Side-chain edits in a nanobody modelled against a Rhizobium plasmid stabilization protein

The binder covered a largely helical surface of a plasmid stabilization protein from Rhizobium, where aliphatic side chains and tyrosines lay among acidic and polar residues. All structures and binding effects described here were computed, and none was measured.

Target sequence: MTYEIRYTKDALDDLDRLYTYLVQYDLALAERAYTAVQAAISSLERLPLIHRMAKGGDPALREMVIAFGTTGYVVLYRIVSDDLLTVAAIRHQREDDYR

Starting nanobody (VHH): EVQLVESGGGLVQAGDSLRLSCTASGRISSNNPMAWFRQAPGKEREFVSVIRWSSGSTDYADSVRGRFSISADSAKNTVYLQMNSLKPEDTAVYYCAVLGFELDDGGRLPLLPPHWGQGTQVTVSS

Co-folded model of the target and the binder:
């Protein structure tokens, strides 16, 4: 079973913010981080149910943790149907919220 | 599709000033940041400066802060880099870039996001 992946505006803004921040610090690092996040999100097409449920009681909300060096990223996504999910937020692990 | 054309490079002496221009054509979002990078021979491409069209907010690499200034003219779709007090270590090819993303035809993230210009050479002699 393969899921279509859609993105909220907030998720795209999160990715832009994270990438633009890293680019100012280290372009090679920014490119590797982007590639890791893009590849991890693409894996949700086949295996969206293997990641943990998000807190708050909504069984359709899940979090994918992406290891990256000594830190990582967290992708919050919603399983909308048997063949559709929506990426809702992306954050760095040291952030306290998704914005 | 965005096309970026840099101009204004050249050979100058240490202490001189130079102004680079980057004109964007094609489809460009006013929310996408525009940036300058540079690459000296044998080194990796490094960040120089960034500006957001809508807010005008800017930032700079520490090595150029206080000497370089980025600005934008949205009526001309052009971003400028004013380089003052140039040093030999500023010698590099300078690239303009757009940092934003657009999903592909299938709604997927592209493999690599920045769109680059061809670059303009700046050479600072001592």
């Amino acid at each position: 079973m393969t899921y279509e992946i859609r993105y909220t505006k907030d998720a795209l803004d999160d990715l832009d913010r994270l990438y633009t921040y890293l680019v100012q610090y280290d372009l090679a690092l920014a490119e590797r981080a982007y590639t890791a996040v893009q590849a991890a999100i693409s894996s949700l097409e086949r295996l969206p149910l293997i990641h943990r449920m998000a807190k708050g009681g909504d069984p359709a909300l899940r979090e994918m943790v992406i290891a990256f060096g000594t830190t990582g990223y967290v992708v919050l996504y919603r399983i909308v149907s048997d063949d559709l999910l929506t990426v809702a937020a992306i954050r760095h692990q040291r952030e306290d919220d998704y914005r | 599709e965005v096309q970026l054309v840099e101009s204004g490079g050249g050979l100058v002496q240490a202490g001189d000033s130079l102004r680079l221009s980057c004109t964007a054509s094609g489809r460009i979002s006013s929310n996408n940041p525009m940036a300058w990078f540079r690459q000296a021979p044998g080194k990796e491409r490094e960040f120089v400066s960034v500006i957001r069209w809508s807010s005008g907010s800017t930032d700079y690499a520490d090595s150029v802060r206080g000497r370089f200034s980025i600005s934008a003219d949205s009526a001309k779709n052009t971003v400028y880099l004013q380089m003052n007090s140039l040093k030999p270590e500023d010698t590099a090819v300078y690239y303009c870039a757009v940092l934003g993303f657009e999903l592909d035809d299938g709604g997927r993230l592209p493999l690599l996001p920045p769109h680059w210009g061809q670059g303009t050479q700046v050479t600072v002699s001592s």

Residues were numbered sequentially along each chain, without an antibody numbering scheme. At the start, the binder's CDR3 loop reached from target Y7 and L12 across Y19 and Y34 to E45, while its framework residues F37, R45, F47 and W116 covered target V23, Q24 and L27. Every edit was made in the binder, and each variant was built on and compared with the best design so far, called the baseline.

1. Introducing L109A and P113L into CDR3 lowered the predicted affinity. Binder L109 had packed against target Y7, L15 and Q38, and binder P113 against target Y19 and Y34. The variant could not be placed reliably, so its new contacts were unknown. Alanine removes most of leucine's nonpolar surface and replacing proline frees the backbone, so either edit could have been responsible.

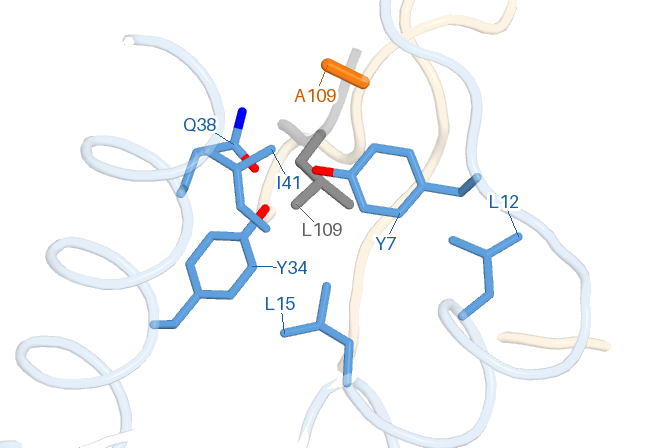
L109A is shown with target Y7, L15, Y34 and Q38, with the old side chain in gray, the new one in orange and target residues in blue. Throughout, dashed lines are the polar contacts of just the one model drawn; the text counts only contacts that most of the models share.

2. Benchmarked against the baseline, the L99H and F101W variant ranked lower for predicted binding. In CDR3, L99 had rested on target V23, and F101 on target L15, D16, Y19 and Y34. No dependable pose emerged. Histidine added polarity and tryptophan added bulk at largely nonpolar contacts, but their effects could not be separated.

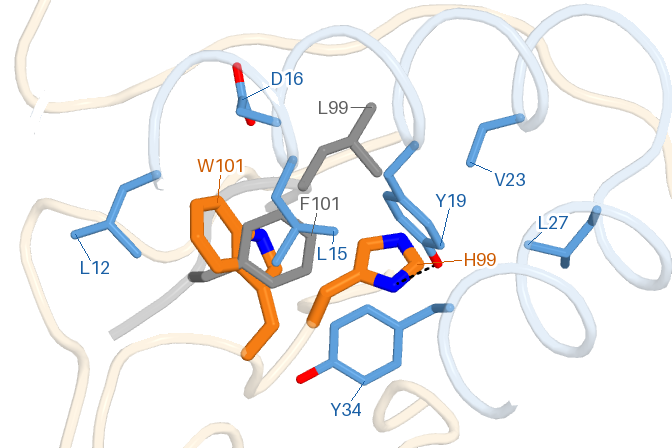
F101W and L99H are shown with target L15, D16, Y19, V23 and Y34.

3. For L109M, the computed binding verdict was worse. Methionine is hydrophobic and close to leucine in size, yet the binder's placement became uncertain. This single edit suggested that the patch at target Y7, L15 and Q38 favored leucine's branched shape over a more flexible chain.

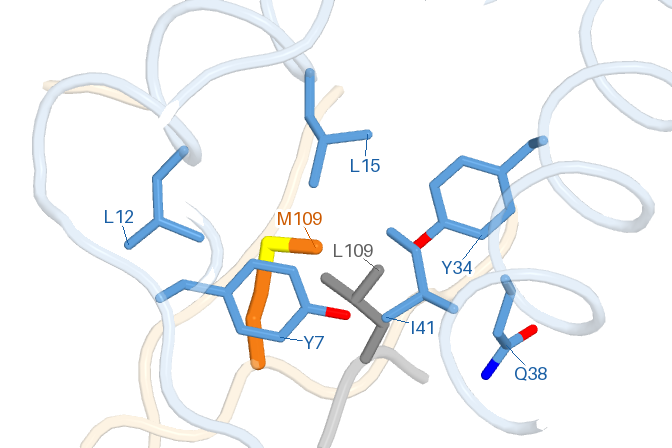
L109M is shown with target Y7, L12, L15 and Q38.

4. Together, L99S and L109F seemed to hurt predicted binding severely, and the complex was not modelled with confidence. Serine offered little to replace leucine's packing on target V23, while phenylalanine may have been too large for the space beside target Y7 and L15. Neither explanation was tested alone.

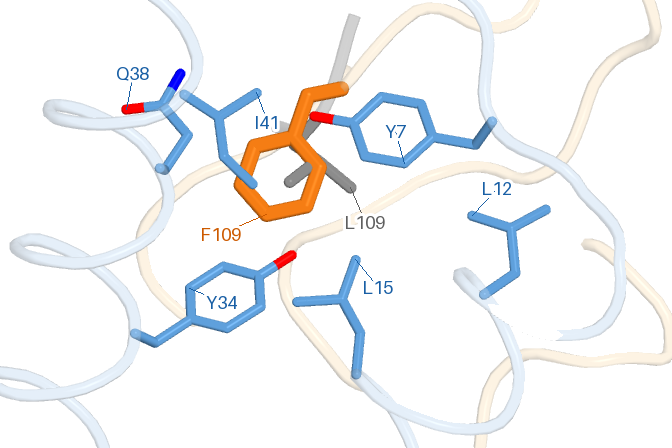
L109F is shown with target Y7, L15, Y34 and Q38.

5. Introducing V50T into CDR2 and L111F into CDR3 reduced the expected affinity. Binder V50 had only grazed target Q24, and binder L111 had lightly touched target Y34, T35 and Q38. The variant had no trustworthy pose, and such marginal contacts did little to explain the decline.

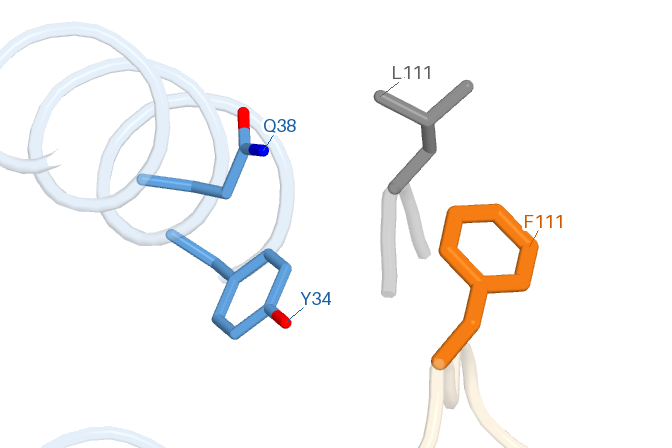
L111F is laid onto the earlier design's pose, with target Y34 and Q38.

6. Against the baseline, the R52Y and L99E variant ranked far lower for predicted binding. R52, in CDR2, had just reached target T20, and binder L99 had packed on target V23. The new binding geometry was unresolved. A carboxylate beside valine would be costly to bury, although the loss of arginine near an acidic helix may also have mattered.

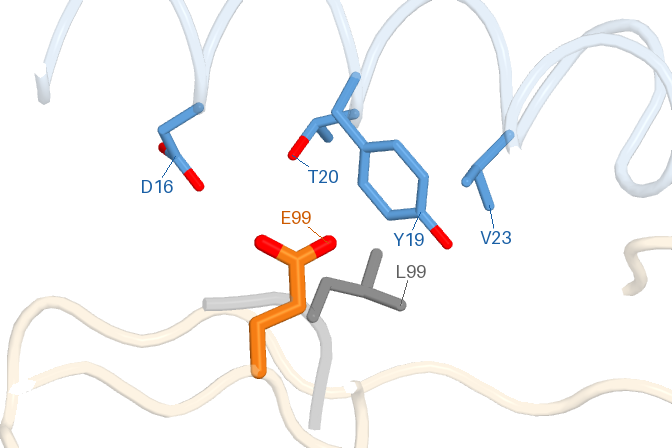
L99E is laid onto the earlier design's pose, with target D16, Y19, T20 and V23.

7. With S57R, the computed verdict on binding was about steady. Neither serine nor arginine at this CDR2 position made a lasting contact with the target, so the added charge apparently found no partner. The edit was not retained.

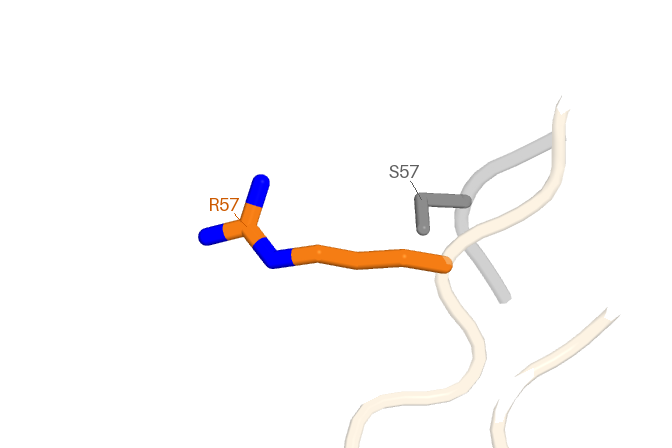
S57R is shown with no target residue close enough to be drawn.

8. The CDR3 edits R108M and P113K seemed to help predicted binding greatly. Binder R108 had formed a salt bridge with target E45, whereas M108 only brushed target Q38 and S42. Binder K113 gave up proline's packing on target Y19 and Y34 and made no stable contact of its own. The pose shifted, however, bringing binder P33 onto target D16 and T20 and binder V50 onto target T20. Packing was lost between binder R45, F101 and L103 and target L27, Y19 and Y7, respectively. Since both edited positions lost contacts, the benefit probably came from the repositioning, though it could not be assigned to either edit. This variant became the baseline.

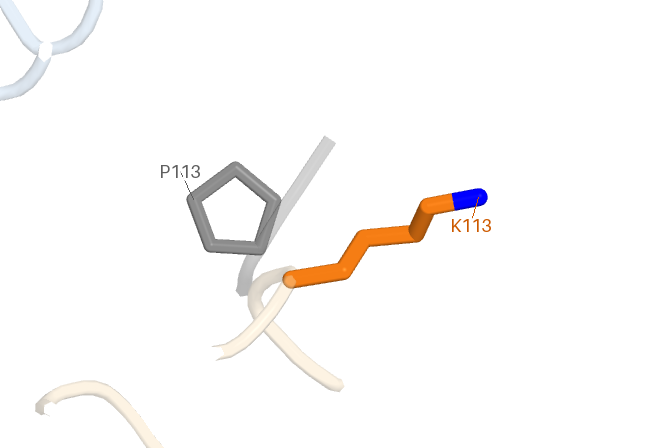
P113K is shown with the old binder laid onto the new pose and no target residue close enough to be drawn.

9. Introducing L112T into CDR3 sharply lowered the predicted affinity and left the pose in doubt. Binder L112 had made no persistent contact with the target, so the interface contacts did not explain this result. An effect on the loop's own conformation was possible.

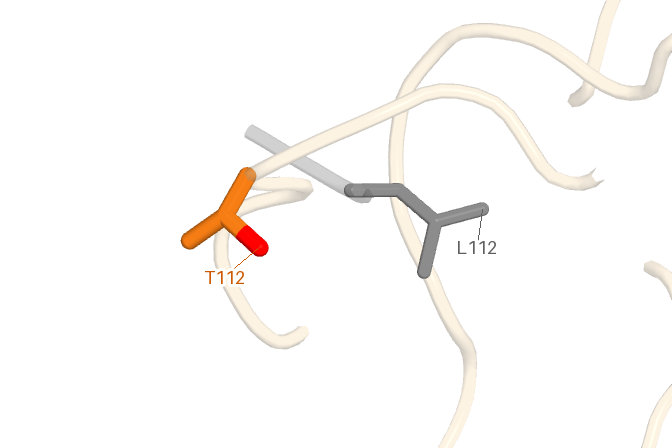
L112T is laid onto the earlier design's pose, with no target residue close enough to be drawn.

10. Compared with the baseline, the P33T and L99M variant ranked far lower for computed binding. P33, in CDR1, had packed on target D16 and T20, and binder L99 on target V23. No reliable arrangement was found for the variant. Both edits introduced more flexible residues, and either may have loosened the fit.

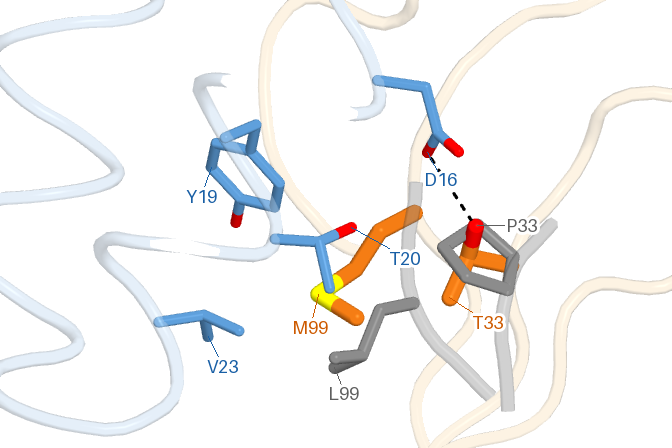
P33T and L99M are shown with target D16, Y19, T20 and V23.

11. For V50Y with L111Y, the predicted binding verdict was much worse. In the shifted pose, binder V50 had packed on target T20, and binder L111 on target Y19, E31 and Y34. The variant could not be positioned with any certainty. Larger rings with hydroxyl groups may have fitted poorly where compact aliphatic residues already met the target.

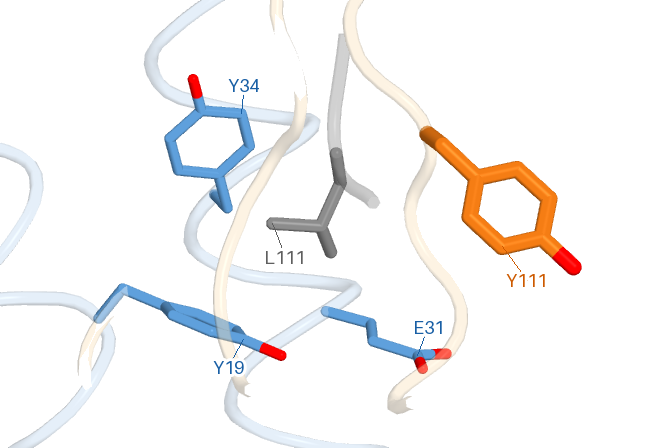
L111Y is laid onto the earlier design's pose, with target Y19, E31 and Y34.

12. The pairing of R52K and G107E appeared very damaging to predicted binding, with no credible pose. Binder R52 had lain against target D16, and G107, in CDR3, had made a backbone hydrogen bond to target Y7. Lysine kept the charge but lacked arginine's flat, multiply hydrogen-bonding tip, while glutamate may have restricted a backbone shape available to glycine. The two effects were not isolated.

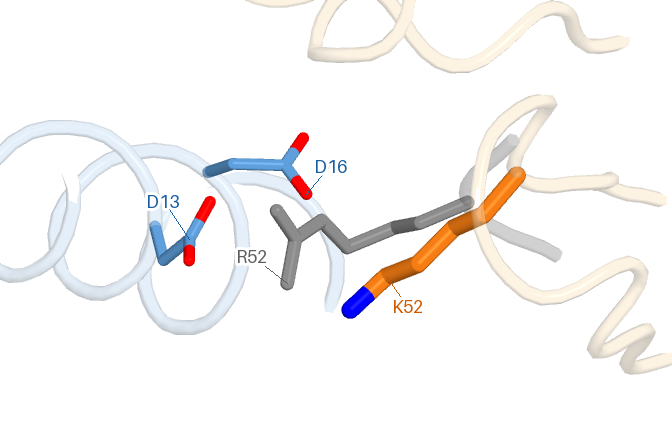
R52K is shown with target D13 and D16.

13. Introducing D59V into CDR2 raised the predicted affinity. Aspartate had barely reached target Q24, whereas valine packed against it, plausibly because an uncharged side chain is easier to bury. Binder F47 gained packing on target V23, and binder R52 gained packing on target T20 and a hydrogen bond to the backbone of target D13. Binder P33 eased away from target D16 and T20. The edit was carried forward in the new baseline.

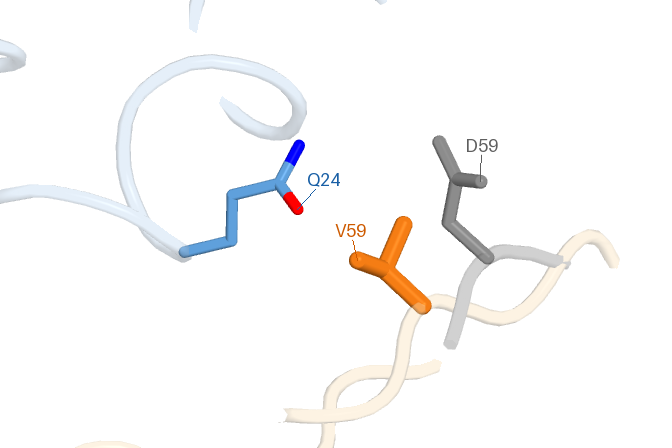
D59V is shown with target Q24.

14. Benchmarked against this baseline, the P33K variant ranked far lower for predicted binding. Proline had only skimmed target D16 and T20, while lysine formed a salt bridge with the first and packed on the second. Binder P114 also gained packing on target E31. However, binder V50 lost target T20, and binder R52 lost both its hydrogen bond to the target D13 backbone and its packing on target R17. The new salt bridge apparently did not repay the disruption of CDR2.

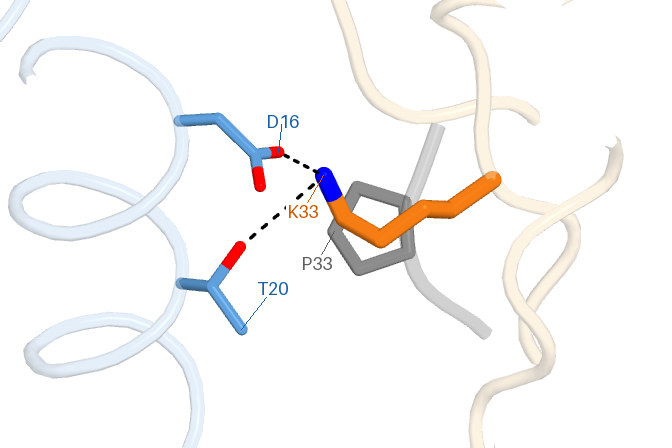
P33K is shown with target D16 and T20.

15. For P33K combined with L112T, the computed binding verdict was worse. Binder K33 again bridged to target D16, this time also packing on target Y19 and hydrogen bonding to target T20. Binder T112, like the leucine it replaced, stayed out of steady contact. Binder F101, L103 and M108 gained packing on target Y19, L15 and Y7, respectively, but the same V50 and R52 contacts disappeared. The decline was smaller than with P33K alone, so the cost of L112T seemed to depend on its context.

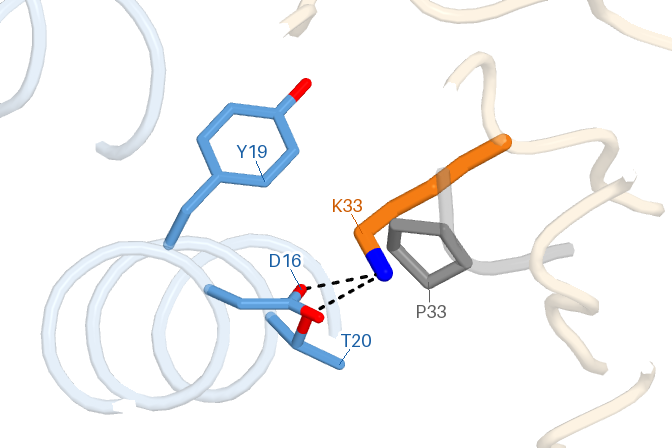
P33K is shown with target D16, Y19 and T20.

16. N31Y in CDR1, together with M108R in CDR3, seemed to help predicted binding. Binder N31 had made only glancing contact with target L12 and D16. Tyrosine packed on target L12, D13 and D16 and hydrogen bonded to D13, its ring and hydroxyl suiting this mixed nonpolar and acidic patch. Binder M108 had held no steady contact, and the restored arginine recovered the salt bridge with target E45. Binder S54 also gained a hydrogen bond to target D16. Either edit could have contributed, and both entered the baseline.

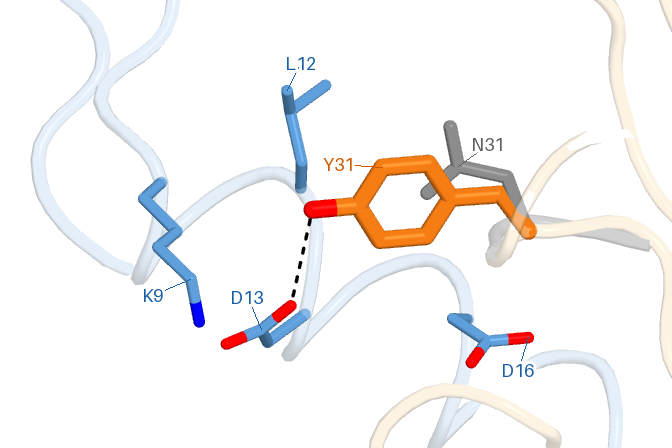
N31Y is shown with target K9, L12, D13 and D16.

17. Introducing S54G and L109N greatly reduced the expected affinity. In CDR2, glycine lost serine's hydrogen bond to target D16. In CDR3, asparagine lost leucine's packing on target Y7 and L12 and its backbone hydrogen bond to target Y34. Binder Y31 also lost its hydrogen bond to target D13, and both it and binder R52 lost packing on target D16. New contacts from binder R108 to target E4 and from binder P110 to target Y7 and L15 evidently did not compensate. The edits' separate shares were unknown.

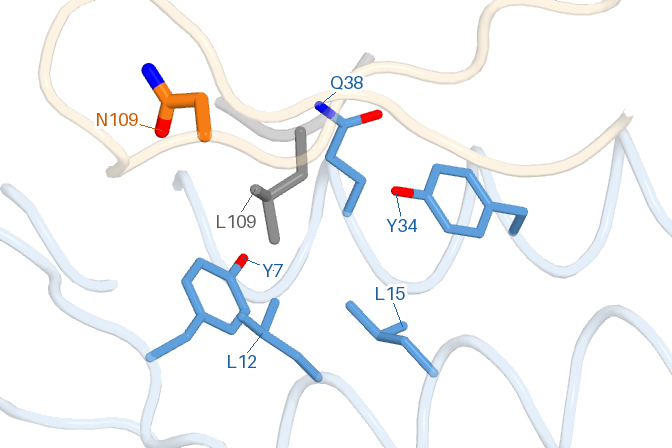
L109N is shown with target Y7, L12, L15 and Y34.

18. Relative to the baseline, the L99H variant ranked far lower for predicted binding. Leucine had packed on target Y19, V23 and L27. Histidine kept only Y19, adding a hydrogen bond to it, and binder L109 gained a backbone hydrogen bond to target Q38. These polar gains apparently could not replace the lost hydrophobic packing, in keeping with the declines in every earlier variant that replaced L99.

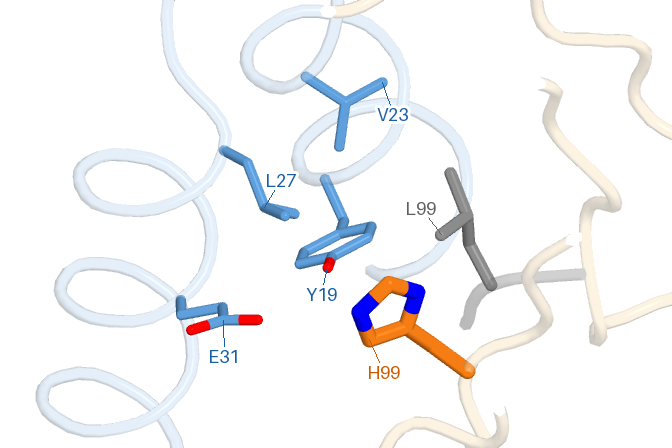
L99H is shown with target Y19, V23, L27 and E31.

19. With V50H, the computed verdict on binding was much worse. Valine had packed on target T20, which histidine scarcely touched. Binder R52 gained a hydrogen bond to target T20 but lost its bond to the target D13 backbone and its packing on target D16 and R17. Binder L109 gained packing on target L15 and Q38. As with P33K, the edit appeared to dislodge R52 from a more favorable position.

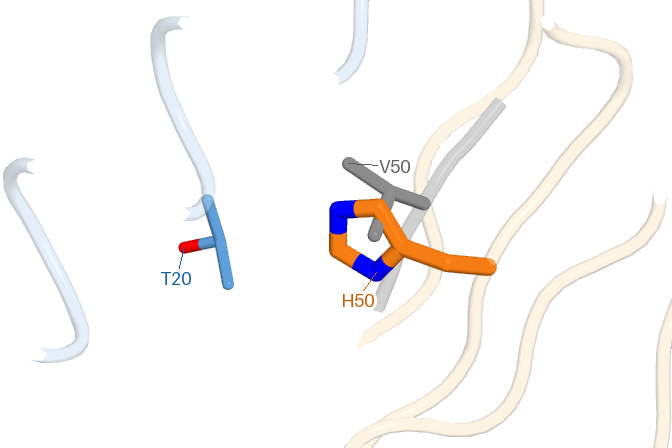
V50H is shown with target T20.

Variant 16 was the best design overall and ranked far above the start for predicted binding, with a confidently modelled interface. It carried N31Y, D59V and P113K, position 108 having returned to arginine.

Final sequence: EVQLVESGGGLVQAGDSLRLSCTASGRISSYNPMAWFRQAPGKEREFVSVIRWSSGSTVYADSVRGRFSISADSAKNTVYLQMNSLKPEDTAVYYCAVLGFELDDGGRLPLLKPHWGQGTQVTVSS

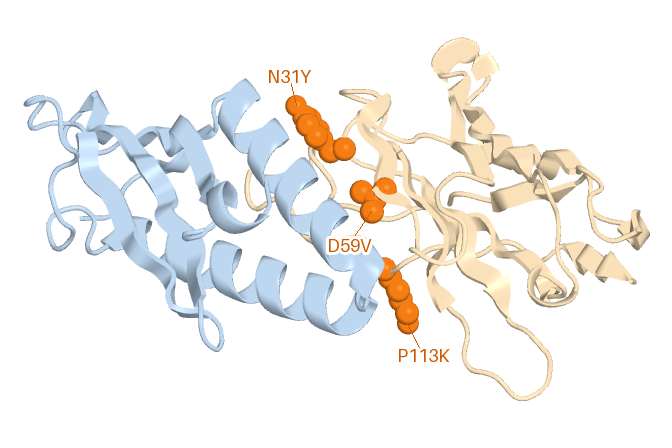
The whole final complex is shown with the target in pale blue, the binder in pale orange and the side chains that differ from the start as orange spheres.

On this target, the predictions favored a hydrophobic core with polar contacts at its edges. The core called for leucine at binder position 99, against target Y19, V23 and L27, and at 109, against target Y7 and L12. Binder F101, L103 and L111 and framework F37, F47 and W116 extended that packing, although none was varied alone. Small nonpolar valines at binder positions 50 and 59 suited target T20 and Q24. At the edges, the favored design met target D13 and D16 with binder Y31, S54 and R52, the last forming a salt bridge with D16, and paired binder R108 with target E45. Lysine at binder position 113 accompanied the favorable pose shift but had no demonstrated contact role.

The predictions argued against polar replacements for the core leucines, methionine at 109, larger or more polar residues at 50, and lysine at 33. They also gave reason for caution at binder L112, despite its lack of steady target contact. A new salt bridge or hydrogen bond was not favored when it came at the expense of hydrophobic packing or the contacts of binder R52.